A phenylalanine on a helix of the target, a Uma2 family endonuclease from Streptosporangiales, lies between both helices of a 73-residue minibinder. Methionine and leucines extend this nonpolar patch, with glutamates farther along. All structures and binding effects described here are computed predictions rather than bench measurements.

Target sequence: MAMRLAFALLPLLEENGWESFTGNVDICIEGPRDTVVPDYCLLPLNAPLWGDREILSSALIMVAEVVSPGSQEMDRVTKPRLYAGCRIPVMLLIDPVASPAAVTVFSDPEDGEYRTTTRTEAGKPLRLPSPVDFDLDTSIFL

Starting binder: SRLEELERRLLRLQRLLARLIQLKGMFEEDYRQTSSGAVKEFLASAIDQIEGYMARAIRKMAETKAQIEAVRQ

Backbone model:
Amino acid sequence: MAMRLAFALLPLLEENGWESFTGNVDICIEGPRDTVVPDYCLLPLNAPLWGDREILSSALIMVAEVVSPGSQEMDRVTKPRLYAGCRIPVMLLIDPVASPAAVTVFSDPEDGEYRTTTRTEAGKPLRLPSPVDFDLDTSIFL
Amino acid sequence: SRLEELERRLLRLQRLLARLIQLKGMFEEDYRQTSSGAVKEFLASAIDQIEGYMARAIRKMAETKAQIEAVRQ
Repeated sequence: MAMRLAFALLPLLEENGWESFTGNVDICIEGPRDTVVPDYCLLPLNAPLWGDREILSSALIMVAEVVSPGSQEMDRVTKPRLYAGCRIPVMLLIDPVASPAAVTVFSDPEDGEYRTTTRTEAGKPLRLPSPVDFDLDTSIFL
Repeated sequence: SRLEELERRLLRLQRLLARLIQLKGMFEEDYRQTSSGAVKEFLASAIDQIEGYMARAIRKMAETKAQIEAVRQ
């Protein structure tokens, strides 16, 4: 799932000079200084690093998470609230465990919550809003 | 400065190429391991497209290196 998302978003790296990671990069949450490792993140080139493989949450343009059977509450509820508290502009939730499989875009973080949520069945087109500004073909997750 | 902008552009292209090489390698491994014809078709098409991105990045890197050399003369 994360690799297919990385492939689908390659135009953003080519056009905007952004960088992306699929796991293995710690996101440092400002404040408590906790860390989280998202399944995918998107950031501008030369975003400030906080150590060797740590990125400040304030530098991120977007994160994405893939729901797994053993962590559904974490992925569906806890992580969106965490990322909204970090003011990450866009979060994508890829939910293959849902019936039918679903993809949700969260945006407009305010007061620790995303104010805008758009959900679609996987296989339908889905707009990633500003600052991403990209039309995602979610059939890549089927 | 112009030199700093060109060096930043070259860095951007180098990082993009590194991501493309990594992603291509991961898709090639999945291609070898899957028995699904439909998945193989997707992976083959994705690999071809990644190679297109790589070719463009390599060309732009060569152009950027030439521009850096011209500025330093």

Each design is built on and compared with the template, meaning the best binder so far.

## Design 1: Ala46Arg

Ala46, on binder helix 2, rests against target Phe7. My read on Ala46Arg is a large predicted loss in affinity. No reliable pose emerges, probably because a long, charged side chain cannot fit where a methyl group meets the ring. Alanine stays.

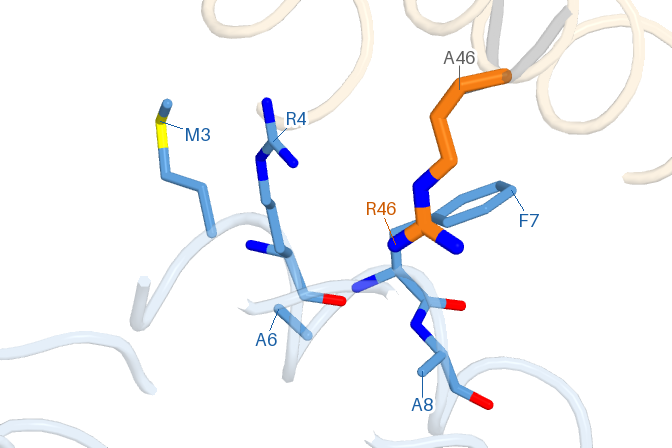
Ala46Arg laid onto the template's pose near target Met3, Arg4 and Phe7, with the old side chain gray, the new one orange and target residues blue. Here and below, any dashes link polar atoms that lie close in one sampled model; the text follows the consensus of the predictions, so the two can differ.

## Design 2: Arg12His

Arg12, on binder helix 1, lies against target Gly17 and Leu45. The Arg12His variant is predicted to associate far more readily and becomes the template. Histidine keeps those contacts and hydrogen-bonds to the backbone of target Leu13. Binder Arg19 also gains contact with target Phe21 and a hydrogen bond to the target's Ser20 backbone. The compact ring plausibly places a polar nitrogen where arginine cannot.

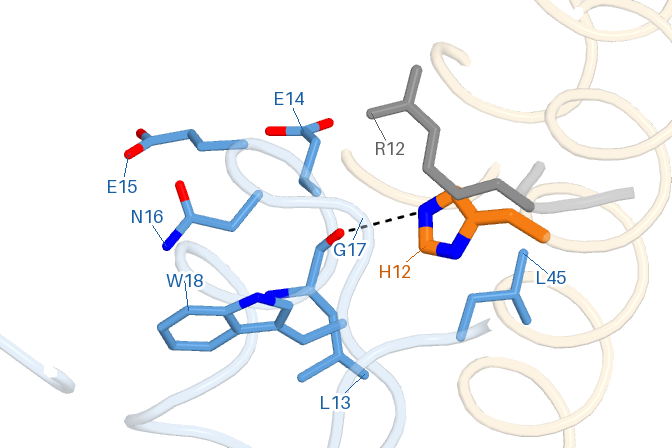
Arg12His with target Leu13, Gly17, Trp18 and Leu45.

## Design 3: Arg15Tyr+Lys60Tyr

Binder Arg15, on helix 1, forms a salt bridge with target Glu19 and contacts target Leu45, while Lys60, on helix 2, grazes target Glu14. What the pair does, basically, is sharply reduce predicted binding, so it is dropped. The variant cannot be placed with confidence. Tyrosine cannot supply the salt bridge, but this design alone does not separate the mutations.

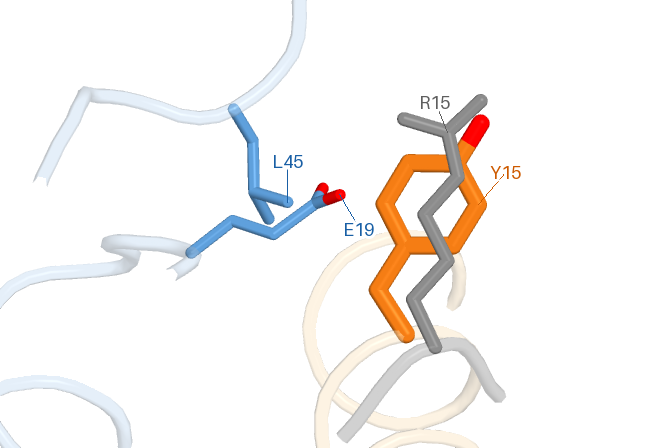
Arg15Tyr with target Glu19 and Leu45.

## Design 4: Met26Trp

Met26, on binder helix 1, touches target Met3. Here's my read on Met26Trp: probably no real difference in computed affinity, so methionine stays. Tryptophan keeps the contact and also reaches target Thr22, suggesting room for bulk but little reward for it.

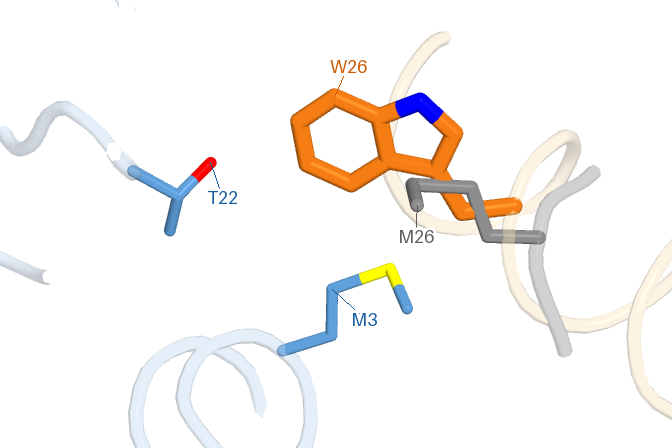
Met26Trp with target Met3 and Thr22.

## Design 5: Leu23Ile

Leu23, on binder helix 1, nestles among target Met3, Phe7 and Leu10. The Leu23Ile variant is expected to associate about as readily as the template, which is retained. Isoleucine covers the same residues plus target Ala6, so either aliphatic shape seems to suit this nonpolar patch.

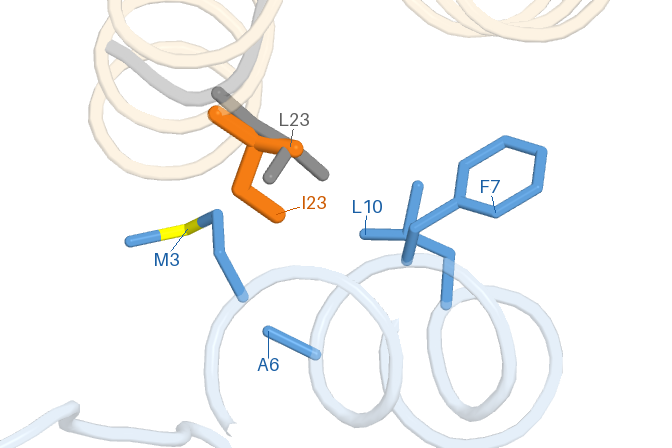
Leu23Ile with target Met3, Ala6, Phe7 and Leu10.

## Design 6: Tyr53Ala

Tyr53, on binder helix 2, lies across target Leu10 and Glu14. What Tyr53Ala does is reduce modelled binding, and tyrosine stays. Alanine only brushes Glu14. The binder also loses Arg15's salt bridge to target Glu19 and Phe42's contact with target Arg4. New hydrogen bonds, from Arg8 to target Asn46 and His12 to target Glu19, apparently cannot make up for these losses.

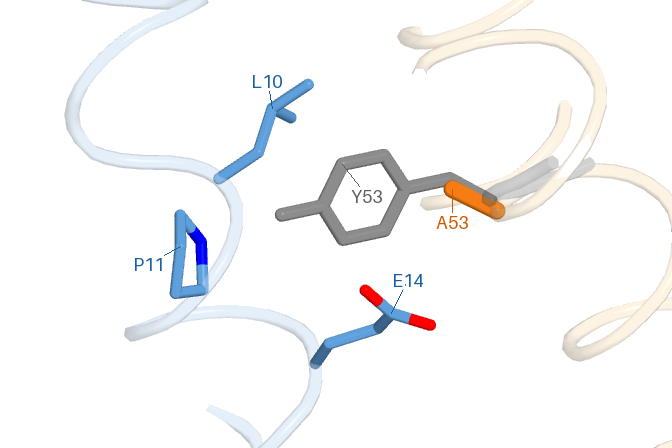
Tyr53Ala with target Leu10, Pro11 and Glu14.

## Design 7: Arg15Lys

Binder Arg15 pairs with target Glu19 and leans on target Leu45. I read Arg15Lys as making no real difference to predicted affinity, and arginine remains. Lysine gives up Leu45 but lies against Glu19 and preserves the salt bridge, suggesting that the positive charge matters more than the group carrying it.

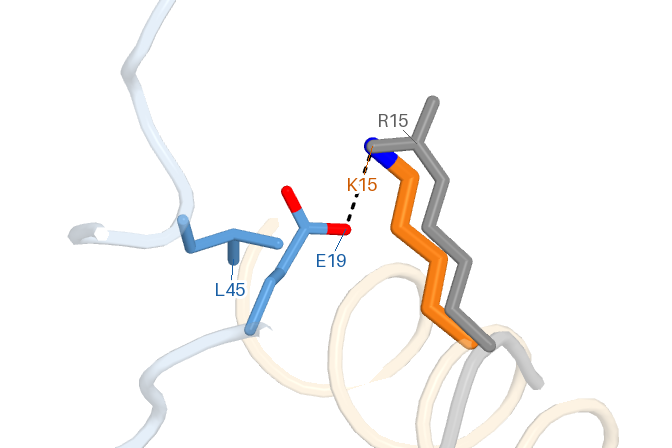
Arg15Lys with target Glu19 and Leu45.

## Design 8: Gln22Glu+Leu43Asp

Neither Gln22, on binder helix 1, nor Leu43, on helix 2, makes lasting contact with the target. The double variant is predicted to associate more readily, and both mutations enter the template.

Glu22 just reaches target Arg53, while Asp43 has no consistent partner. Elsewhere, binder Arg19, Asp30 and Phe42 gain packing against target Glu19, Met3 and Ile140, respectively, and Arg19 loses its hydrogen bond to target Ser20. Charge attraction or a subtle resettling may help, but neither mutation can be credited alone.

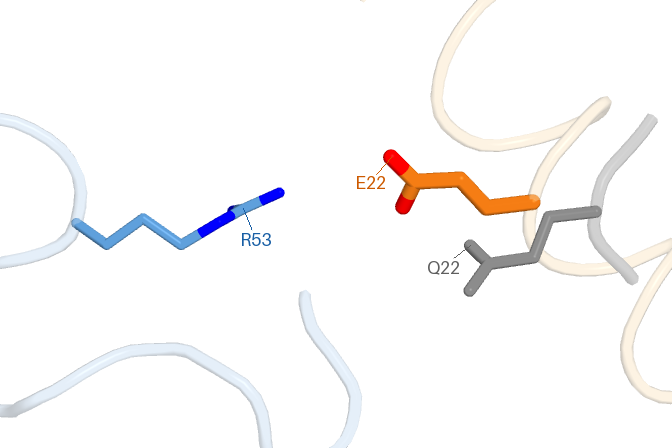
Gln22Glu with target Arg53.

## Design 9: Lys60Tyr

Binder Lys60 makes only glancing contact with target Glu14. What Lys60Tyr does by itself is leave predicted binding about as it was, so it is not adopted. Tyrosine likewise skims Glu14. This points to Arg15Tyr as the likely trouble in design 3, although the template has since changed.

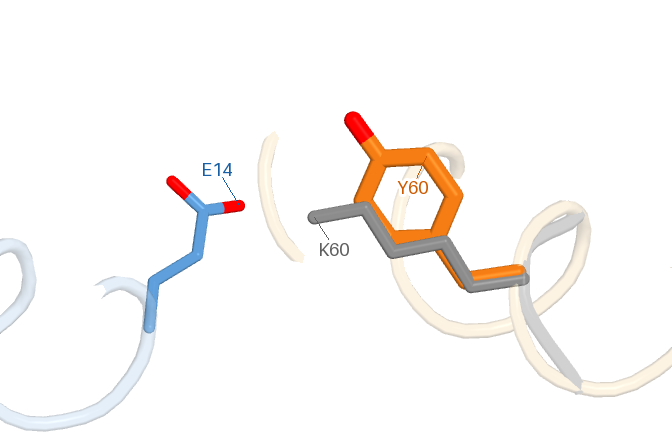
Lys60Tyr with target Glu14.

## Design 10: His12Val

Binder His12 hydrogen-bonds to the target's Leu13 backbone and touches its Gly17 and Leu45. My read on His12Val is a loss in computed affinity, so histidine stays. Valine retains only Leu45. Target Glu14 also trades binder partners, losing Tyr53 and the Arg56 salt bridge while gaining Leu16 and a bridge to Lys60. Neither valine nor arginine makes histidine's backbone hydrogen bond, which may explain why both rank below it.

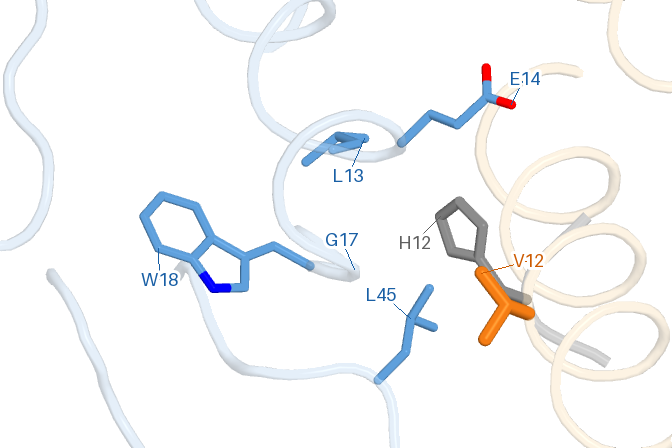
His12Val with target Leu13, Glu14, Gly17 and Leu45.

## Design 11: Arg19Phe

Arg19, on binder helix 1, forms a salt bridge with target Glu19 and contacts target Phe21, while sitting near the like charge of target Arg53. The Arg19Phe variant is expected to associate more readily and becomes the template. The ring settles against target Leu10, Leu13 and Ser20. Burying nonpolar surface and relieving repulsion probably outweigh the lost salt bridge.

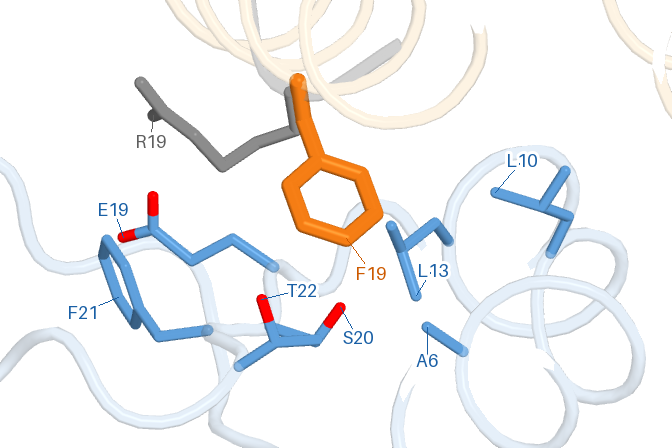
Arg19Phe with target Leu10, Leu13, Glu19, Ser20 and Phe21.

## Design 12: Phe19Ser+Arg56Pro

Binder Phe19 covers target Leu10, Leu13 and Ser20, and Arg56, on helix 2, forms a salt bridge with target Glu14. What these mutations do is greatly reduce modelled binding, and neither is kept. Ser19 scarcely reaches Leu13, and Pro56 has no stable contact. Beyond the lost packing and charge pairing, proline may disrupt its helix, though the individual costs are unresolved.

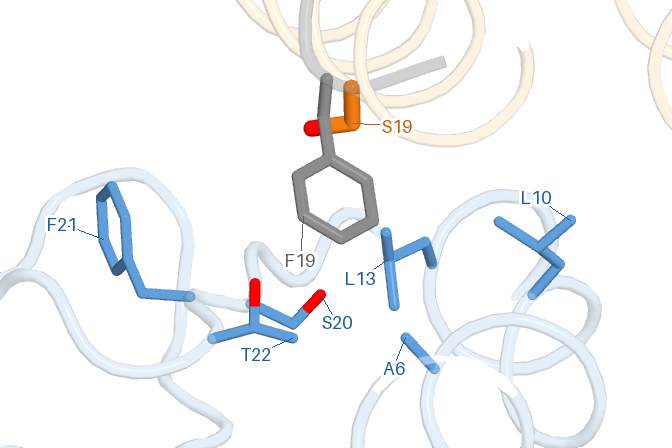
Phe19Ser with target Leu10, Leu13 and Ser20.

## Design 13: Phe19Ser+Val39Glu

Binder Phe19 again starts against target Leu10, Leu13 and Ser20, while Val39, on helix 2, brushes target Arg4. Here's my read on the pair: a predicted loss in affinity, leaving the template unchanged. Ser19 holds no lasting contact, and Glu39 still only brushes Arg4. The missing ring is the common suspect in both serine designs, but neither isolates it.

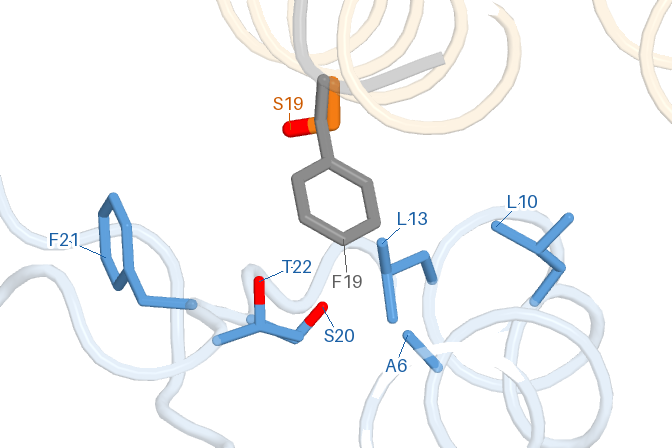
Phe19Ser with target Ala6, Leu10, Leu13 and Ser20.

## Design 14: Arg15Glu+Phe42Glu

Binder Arg15 engages target Glu19 and Leu45, and Phe42, on helix 2, sits against target Arg4, Phe7 and Ile140. This variant is predicted to associate less readily and is set aside. Binder Glu15 now presses a negative charge against target Glu19, while Glu42 keeps only a faint contact with Arg4. Repulsion and lost aromatic packing could both contribute.

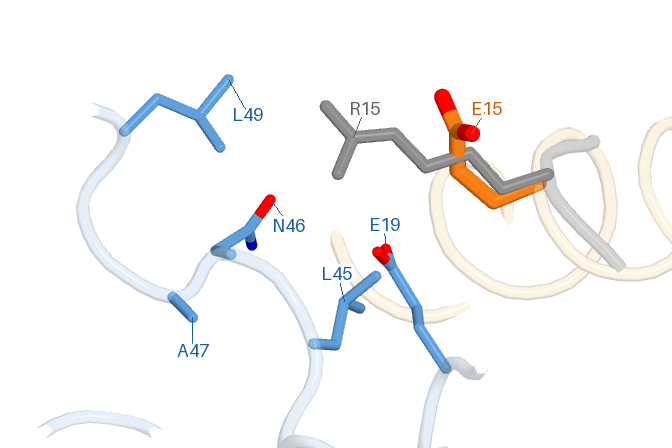
Arg15Glu with target Glu19, Leu45 and Leu49.

## Design 15: Arg15Gln

Binder Arg15, with its salt bridge to target Glu19 and contact with target Leu45, here changes alone. What Arg15Gln does, basically, is reduce predicted binding, so arginine stays. Glutamine only grazes both partners. Since lysine is tolerated, the inference is that this position needs reach and positive charge, beyond mere polarity.

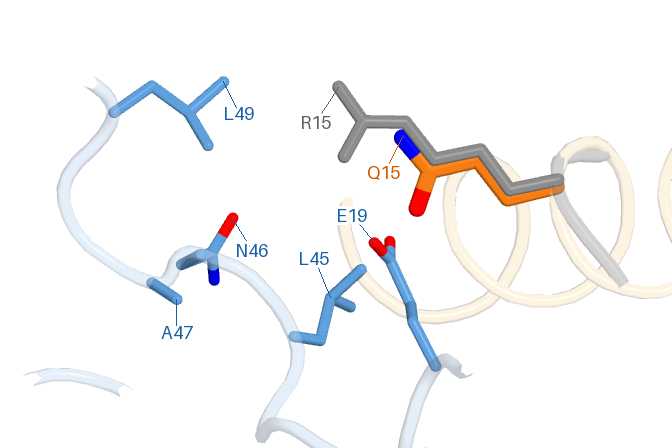
Arg15Gln with target Glu19, Leu45 and Leu49.

## Design 16: Arg8Val+Arg15Gly

Arg8, on binder helix 1, rests on target Leu45 and hydrogen-bonds to its backbone, while Arg15 spans target Glu19 and Leu45. I read this pair as a loss in modelled affinity, and it is dropped. Val8 still touches Leu45 but lacks the hydrogen bond, and Gly15 has no steady partner. Either loss could matter, and glycine may also loosen the helix.

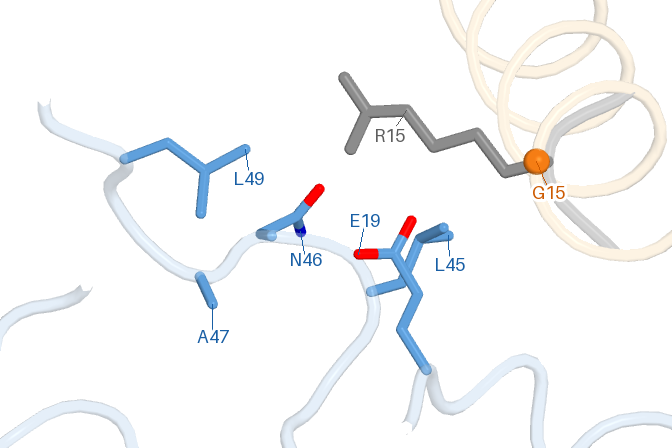
Arg15Gly with target Glu19, Leu45 and Asn46.

## Design 17: Glu22Asp

In the current template, binder Glu22 lightly touches target Asn24. The Glu22Asp variant is expected to associate about as readily, and glutamate remains. Aspartate keeps the charge without any persistent contact, so direct touch seems unimportant here.

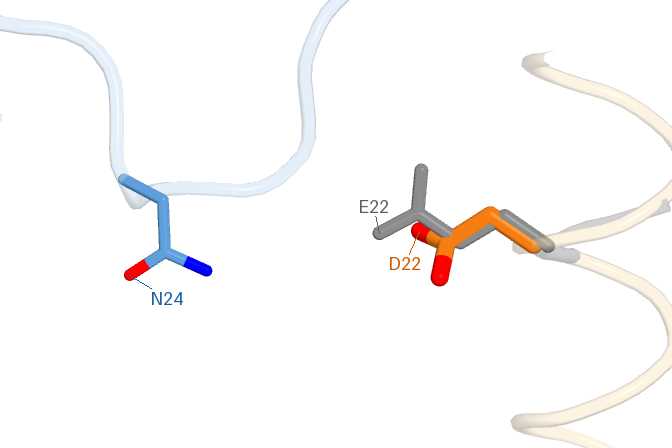
Glu22Asp with target Asn24.

## Design 18: Leu11Lys+Tyr53Trp

Leu11, on binder helix 1, contacts target Leu45, and binder Tyr53 covers target Leu10 and Glu14. What the pair does is weaken computed binding, so neither is adopted. Lys11 lets go of the target, while Trp53 keeps tyrosine's partners and adds target Pro11. Binder Phe42 loses target Phe7 and Ile140. The cost could come from the missing leucine, from the larger ring disturbing helix 2, or both.

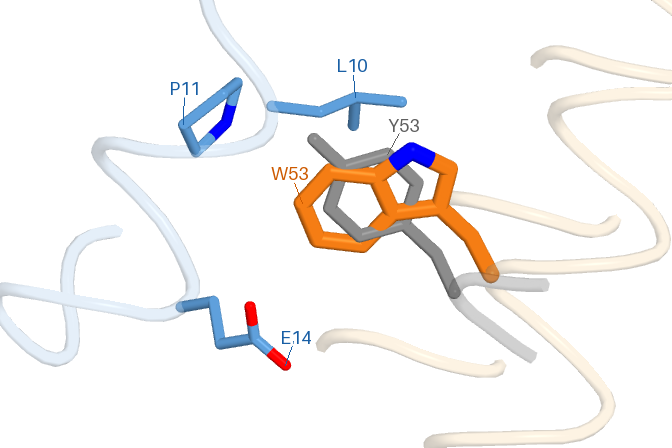
Tyr53Trp with target Leu10, Pro11 and Glu14.

## Design 19: Leu23Arg+Lys60Gln

Binder Leu23 sits among target Met3, Ala6, Phe7 and Leu10, and Lys60 skims target Glu14. My read here is a large predicted loss in affinity, and the template stands. Arg23 trades the nonpolar patch for a hydrogen bond to target Thr22, and Gln60 makes no consistent contact. The binder shifts, separating its Phe19, Phe27 and Phe42 from target Ser20, Arg4 and Ile140, respectively. Charge in the interface core is the likelier cause, since position 60 tolerates tyrosine, but Leu23Arg is not tested alone.

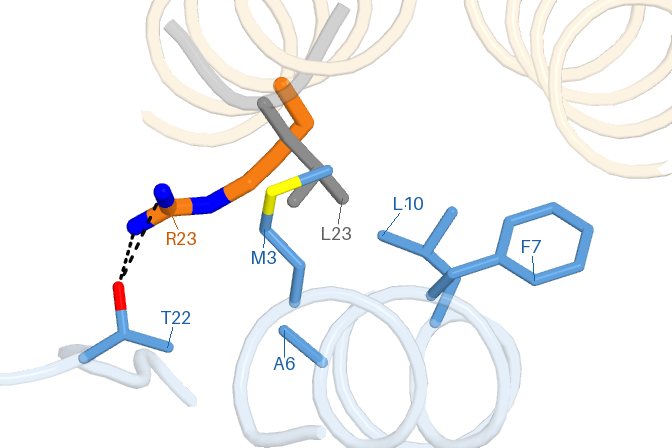
Leu23Arg with target Met3, Ala6, Phe7, Leu10 and Thr22.

## What the target favors

The best of the series is design 11, which carries Arg12His+Arg19Phe+Gln22Glu+Leu43Asp. It is predicted to bind far better than the start, with a confidently modelled interface.

Final binder: SRLEELERRLLHLQRLLAFLIELKGMFEEDYRQTSSGAVKEFDASAIDQIEGYMARAIRKMAETKAQIEAVRQ

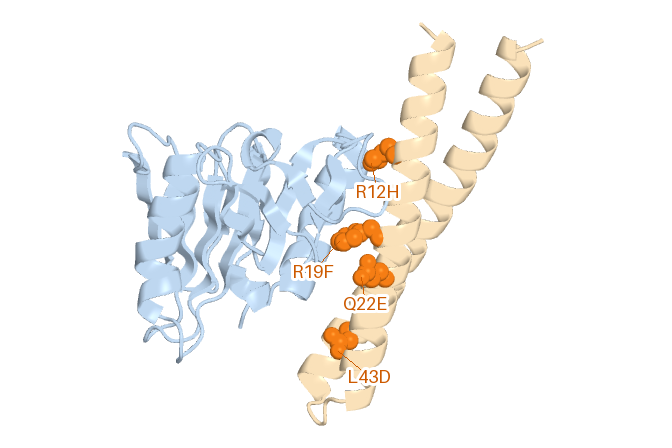
The whole final complex, with the target pale blue, the binder pale orange and side chains that differ from the start as orange spheres.

The predictions favor a nonpolar binder face over target Met3, Phe7, Leu10 and Leu13. On the binder, that means phenylalanine at 19, leucine or isoleucine at 23, a small residue such as alanine at 46, and tyrosine at 53. Binder Phe27, Phe42 and Ile50 add packing around target Phe7, though none is varied alone.

Around that core, the predictions favor histidine at binder position 12, which in the final model hydrogen-bonds to the backbones of target Leu13 and Trp18, and arginine or lysine at 15, opposite target Glu19. Binder Arg8 and Leu11 against target Leu45, and Arg56 opposite target Glu14, look worth keeping, on evidence from paired mutations only. Binder Glu22 and Asp43 are favored together, for reasons the contacts leave unclear.

The predictions argue against charged side chains in the core, removing the positive charge at 15, and probably proline or glycine within the helices. Extra aromatic bulk at binder position 26 or 60 brings no predicted gain.